# Designing a helical minibinder against an alpha-glycerophosphate oxidase C-terminal domain

This site posed the problem of covering greasy side chains that lay among charged ones. The target, an alpha-glycerophosphate oxidase C-terminal domain-containing protein from a Deltaproteobacteria bacterium, presented a mostly helical surface on which aromatic rings and leucines were mixed with arginines and glutamates. All structures and effects on binding described here were computed, and none was tested by experiment.

Target sequence: MSDQRLLSPLVPGRPEILAIVDWAVHRELAQTVCDVMVRRTQLYFRDTNQGLDATEAVADRMAELLGWDEDRRNEEVLRYQDEVALSRRWRDEL

Starting binder, 63 residues: PSKLEILIEHHKRKLGYVIDYYREVRANAELYSEQELKDFDEEDEEIMERETDIIDLLIEKLQ

The binder met the target with two helices. Each trial made one change to the best design so far, called the incumbent, and was judged against it.

## Around target Phe45 and Arg46

Trial 1 changed binder Val18 to Ile in the first helix, where the valine had rested against target Phe45. Seemingly, the variant's predicted affinity was higher than that of the starting design, and it became the incumbent, carrying Ile18 forward. The isoleucine touched the same ring, and its extra carbon probably filled the space beside it more completely.

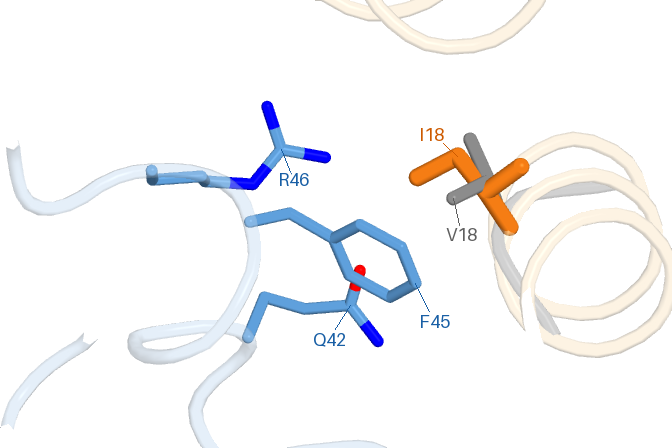
Binder Val18 to Ile, with the old side chain in gray, the new one in orange, and target Gln42, Phe45 and Arg46 in blue. Here and below, any dashes link polar atoms that lie close in one sampled model; the text goes by what most predictions agree on, which may be fewer bonds.

Trial 2 changed binder Glu43 to Arg in the second helix. The glutamate had lain against target Arg46 and formed a salt bridge with it. Much weaker binding was computed for this change, and it was dropped. The variant could not be placed reliably on the target, plausibly because an attraction to Arg46 had become a repulsion between two positive charges.

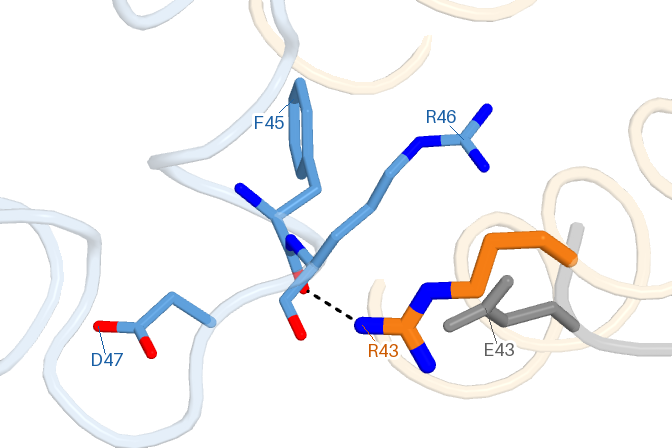
Binder Glu43 to Arg, shown with target Phe45, Arg46 and Asp47.

## Along the target's C-terminal helix

Trial 3 changed binder His11 to Arg, replacing a first-helix ring that had touched target Ser87. Modeled engagement of the target was greatly reduced relative to the incumbent, so His11 stayed. No dependable bound arrangement emerged. The long, charged arginine may have been hard to accommodate where a compact ring had approached the target helix.

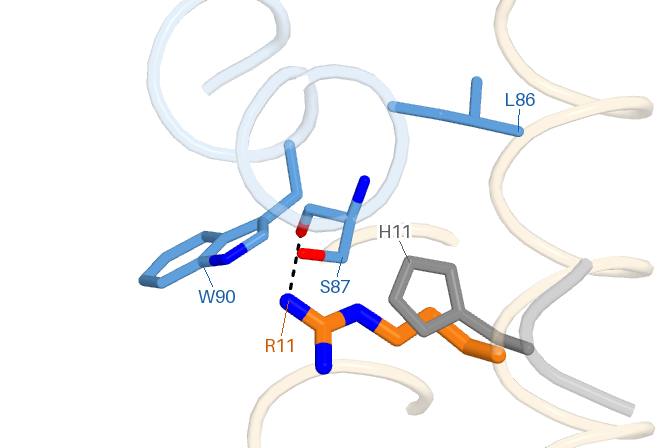
Binder His11 to Arg, shown with target Leu86, Ser87 and Trp90.

Trial 4 changed binder Leu58 to Phe, late in the second helix, where the leucine had nestled against target Trp90 and Glu93. The change made for a far worse predicted binder and was discarded. With the complex uncertain, no new contacts could be assigned. Aromatic rings often pair well, but a rigid phenyl group perhaps did not fit the space that leucine occupied beside the tryptophan.

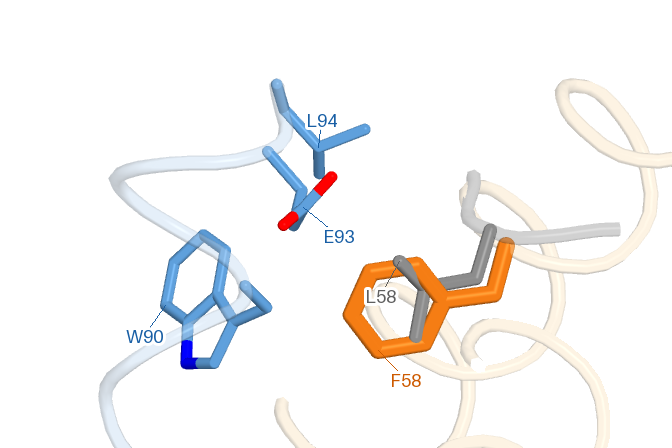
Binder Leu58 to Phe, shown with target Trp90, Glu93 and Leu94.

## Target Arg46, Tyr44 and Glu83

Trial 5 changed binder Glu43 to Met, putting a neutral, flexible chain in place of a salt-bridge partner of target Arg46. The bottom line was poorer predicted binding, and the incumbent stood. Met43 still lay against Arg46, while binder Tyr21 gained a contact with that arginine and binder Ile47 lost one. Nonpolar contact apparently could not make up for the missing charge pair.

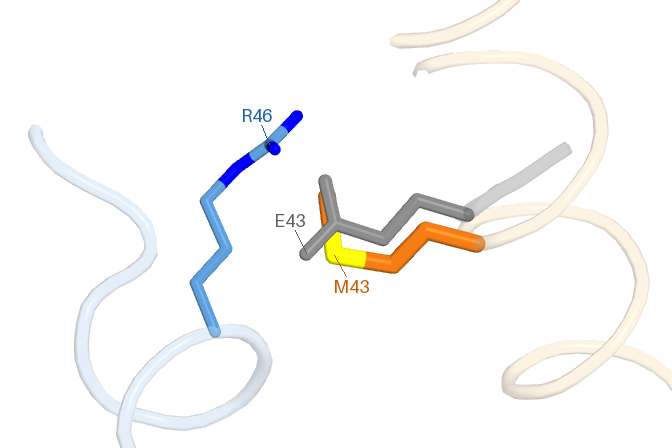
Binder Glu43 to Met, shown with target Arg46.

Trial 6 changed binder His10 to Arg in the first helix. The histidine had hydrogen-bonded to target Tyr44 and touched target Glu83, Leu86 and Ser87. The variant's modeled affinity appeared far lower than the incumbent's, and His10 was retained. Its position on the target was unresolved. Although arginine could in principle pair with Glu83, it probably could not reproduce the ring's fit between two segments of the target.

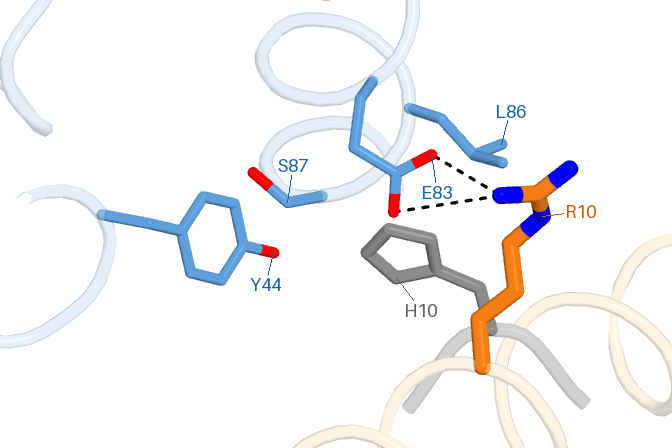
Binder His10 to Arg, shown with target Tyr44, Glu83, Leu86 and Ser87.

Trial 7 changed binder Lys14 to Arg, one helical turn along. The lysine had run past target Val38, Tyr44 and Phe45, touching each, and had formed a salt bridge with target Glu83. Computed binding was much weaker, and the change was set aside. Arg14 hydrogen-bonded to Tyr44 and touched both rings, but lost Val38 and Glu83. Binder Tyr17 gained a backbone hydrogen bond with target Gln42, whereas binder Leu7 parted from target Leu86, and binder His10 from target Glu83 and Ser87. Since the charge was conserved, the likely cause was the broader guanidinium group disturbing the surrounding fit.

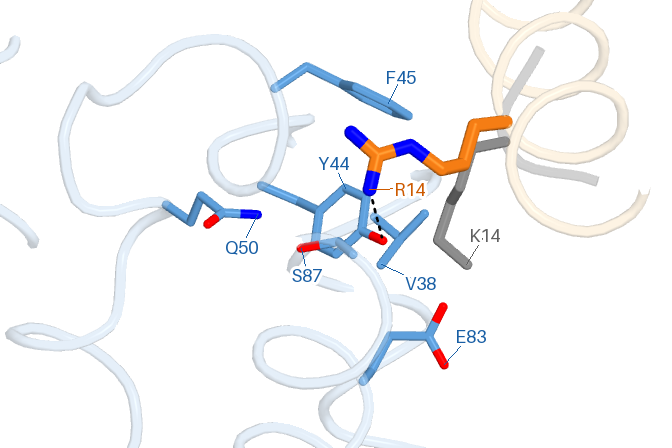
Binder Lys14 to Arg, shown with target Val38, Tyr44, Phe45, Gln50, Glu83 and Ser87.

## Beside target Trp90

Trial 8 changed binder Ile54 to Phe in the second helix, where the isoleucine had leaned on target Trp90. Predicted engagement fell sharply relative to the incumbent, which kept Ile54. There was no trustworthy complex to inspect. As at binder position 58, a ring may have been too bulky or too flat to replace a branched aliphatic side chain.

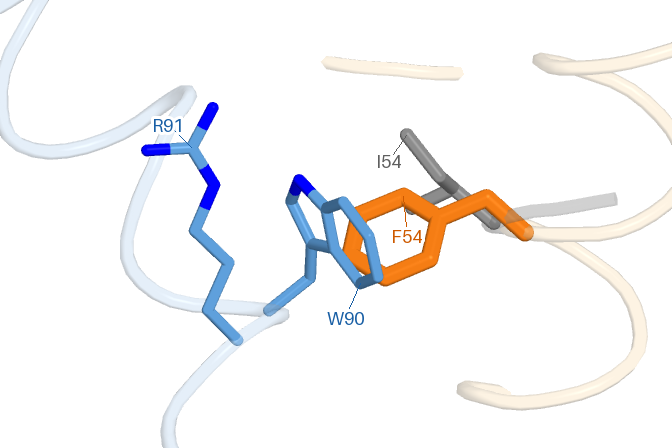
Binder Ile54 to Phe, overlaid on the earlier design's pose, with target Trp90 and Arg91.

Trial 9 changed binder Leu58 to Asn, offering a polar amide where leucine had met target Trp90 and Glu93. This made for a much worse binder in the prediction, and Leu58 remained. The variant found no well-defined placement. Asparagine resembles leucine in shape but is costly to remove from water, so this result and the phenylalanine one together suggested that the position needed both modest size and nonpolar character.

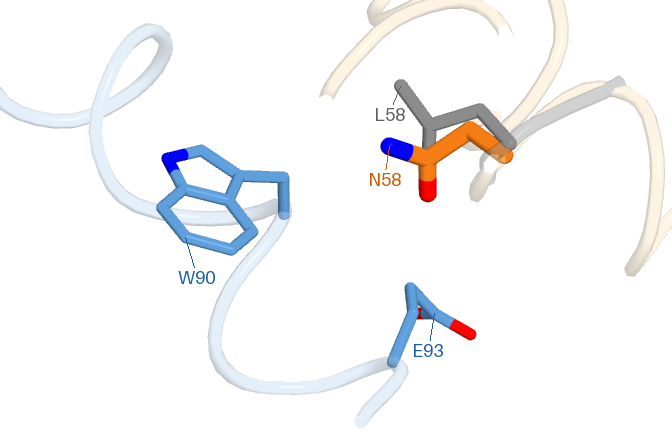
Binder Leu58 to Asn, overlaid on the earlier design's pose, with target Trp90 and Glu93.

## The stretch from target Val38 to Arg46

Trial 10 changed binder Glu43 to His, exchanging the carboxylate that paired with target Arg46 for a mostly neutral ring. The upshot was poorer computed binding, and the change was not kept. His43 touched Arg46 and hydrogen-bonded to it. Farther away, binder Leu7 picked up target Glu93, and binder Leu58 traded that glutamate for target Leu94. A neutral hydrogen bond was presumably worth less here than a salt bridge.

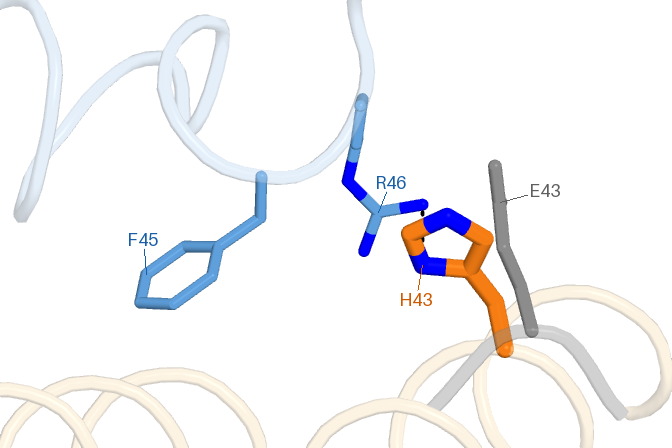
Binder Glu43 to His, shown with target Phe45 and Arg46.

Trial 11 changed binder Glu43 to Tyr, placing a phenol at the site of the same salt bridge to target Arg46. Predicted affinity seemed lower than the incumbent's, so the glutamate stayed. Tyr43 lay against Arg46 and hydrogen-bonded to the target backbone at Phe45 and Arg46. Binder Ile47 lost touch with Arg46, as did binder Leu58 with target Glu93. The new hydrogen bonds apparently did not repay the loss of charge and packing.

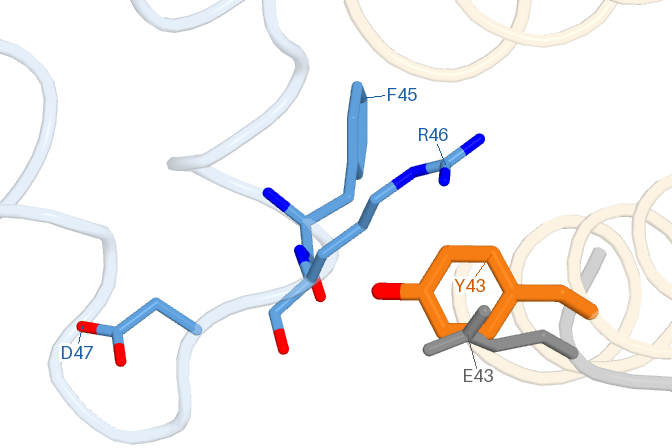
Binder Glu43 to Tyr, shown with target Phe45, Arg46 and Asp47.

Trial 12 changed binder Lys14 to Met. The lysine had combined contacts to target Val38, Tyr44 and Phe45 with its salt bridge to target Glu83. Modeled engagement was greatly improved, and the variant, carrying both Met14 and Ile18, became the incumbent. Methionine kept the valine and both rings while giving up Glu83 entirely. The surroundings were probably hydrophobic enough that burying lysine's charge had cost more than the salt bridge returned. A slender, uncharged chain would avoid that cost, whereas arginine would have retained it and added bulk.

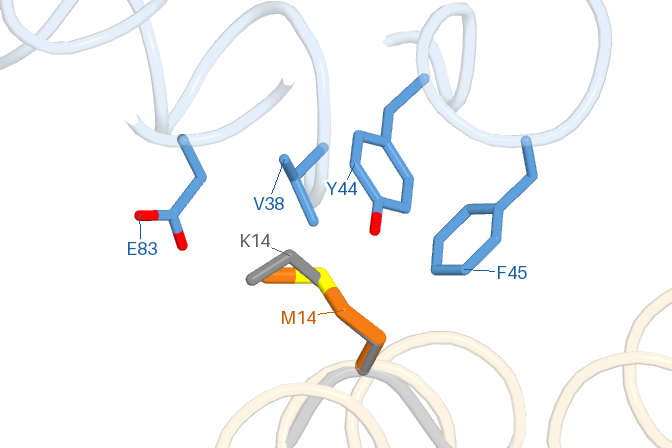
Binder Lys14 to Met, shown with target Val38, Tyr44, Phe45 and Glu83.

## Target Leu86, Arg46 and the region around Glu93

Trial 13 changed binder Ile6 to Glu, early in the first helix, where the isoleucine had touched target Leu86. The change made for a worse predicted binder and was not adopted. Glu6 had no consistent contact with the target. The likely loss was a small hydrophobic contact that a water-seeking carboxylate could not supply.

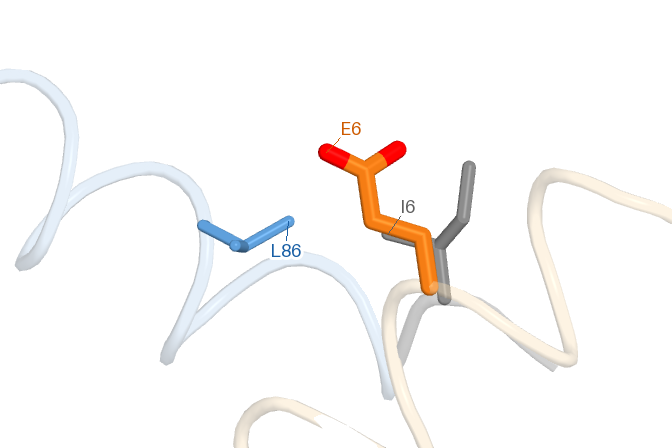
Binder Ile6 to Glu, shown with target Leu86.

Trial 14 changed binder Glu43 to Trp, substituting a large indole for the acid paired with target Arg46. The net result was far poorer modeled binding, and the incumbent held. Trp43 rested on Arg46, binder Glu24 gained a salt bridge to target Arg40, and binder Leu58 lost target Glu93. Neither the ring contact nor the new charge pair elsewhere seemed to replace the original salt bridge, and the indole's bulk may have added to the penalty.

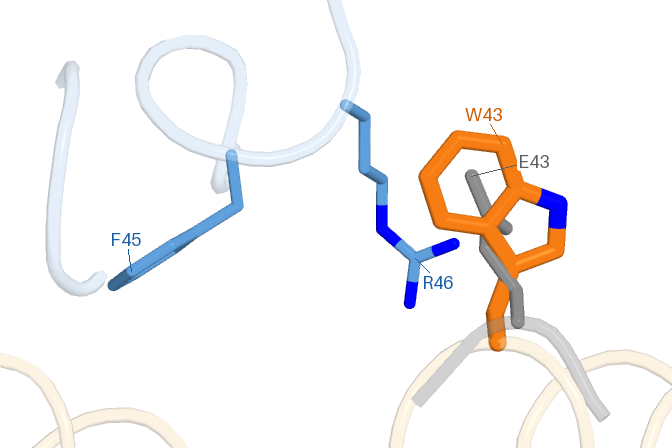
Binder Glu43 to Trp, shown with target Phe45 and Arg46.

Trial 15 changed binder Leu58 to Phe, this time with Met14 present. The leucine had still been in contact with target Trp90 and Glu93. Computed affinity appeared far lower than the incumbent's, and leucine was kept. Once more the binder could not be positioned with confidence, suggesting a local misfit that the change in the first helix did not offset.

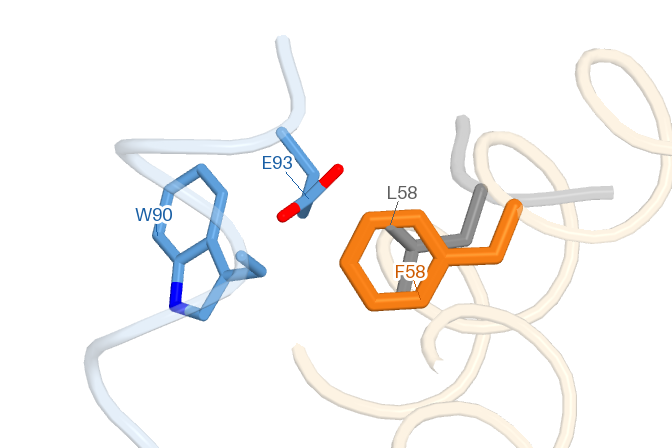
Binder Leu58 to Phe, shown with target Trp90 and Glu93.

Trial 16 changed binder Lys61 to Arg, near the end of the second helix. The lysine had lain against target Glu93 and hydrogen-bonded to its backbone. Binding was computed to be essentially unaltered, and the incumbent stayed. Arg61 preserved the hydrogen bond but not the packing, so either basic side chain could apparently serve as the donor.

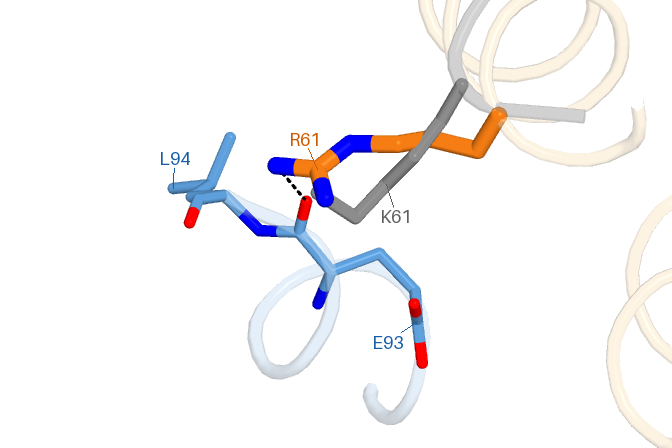
Binder Lys61 to Arg, shown with target Glu93 and Leu94.

## The interface as a whole

The best design came from trial 12 and combined the binder changes Val18 to Ile and Lys14 to Met. It was predicted to bind far better than the starting design, with a confidently modeled interface.

Final binder sequence: PSKLEILIEHHKRMLGYIIDYYREVRANAELYSEQELKDFDEEDEEIMERETDIIDLLIEKLQ

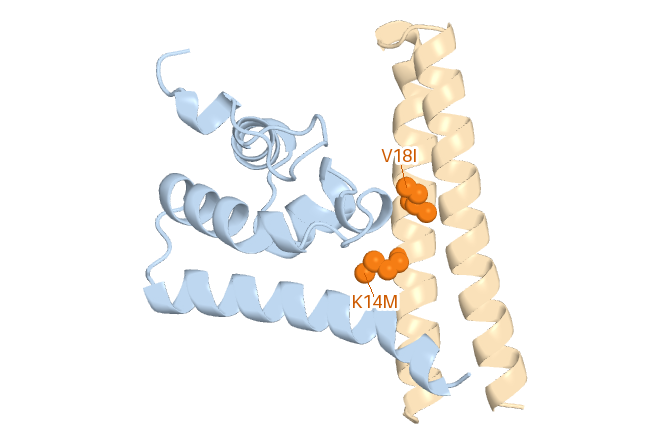
The whole final complex, with the target in pale blue, the binder in pale orange, and the changed binder side chains Met14 and Ile18 as orange spheres.

The predictions favored nonpolar cover for target Val38, Tyr44 and Phe45, supplied by a flexible methionine at binder position 14 and an isoleucine at 18. They also favored branched aliphatic side chains along the target's C-terminal helix, with binder Ile6 on target Leu86 and binder Ile54 and Leu58 on target Trp90.

Among polar contacts, they favored compact histidines at binder positions 10 and 11, and a negative charge at 43 facing target Arg46, where glutamate outdid every replacement tried. Binder position 61 accepted lysine or arginine. In the final model, binder Asp44 also paired with target Arg46, and binder Arg13 with target Glu83, although neither position was varied.

The changes to avoid, according to the predictions, were arginine at binder positions 10, 11, 14 or 43, phenylalanine at 54 or 58, and polar replacements such as Glu6 or Asn58. The value of a salt bridge seemed to depend on its surroundings: the one from binder position 43 was worth keeping, while the one from position 14, among hydrophobic neighbors, was better given up.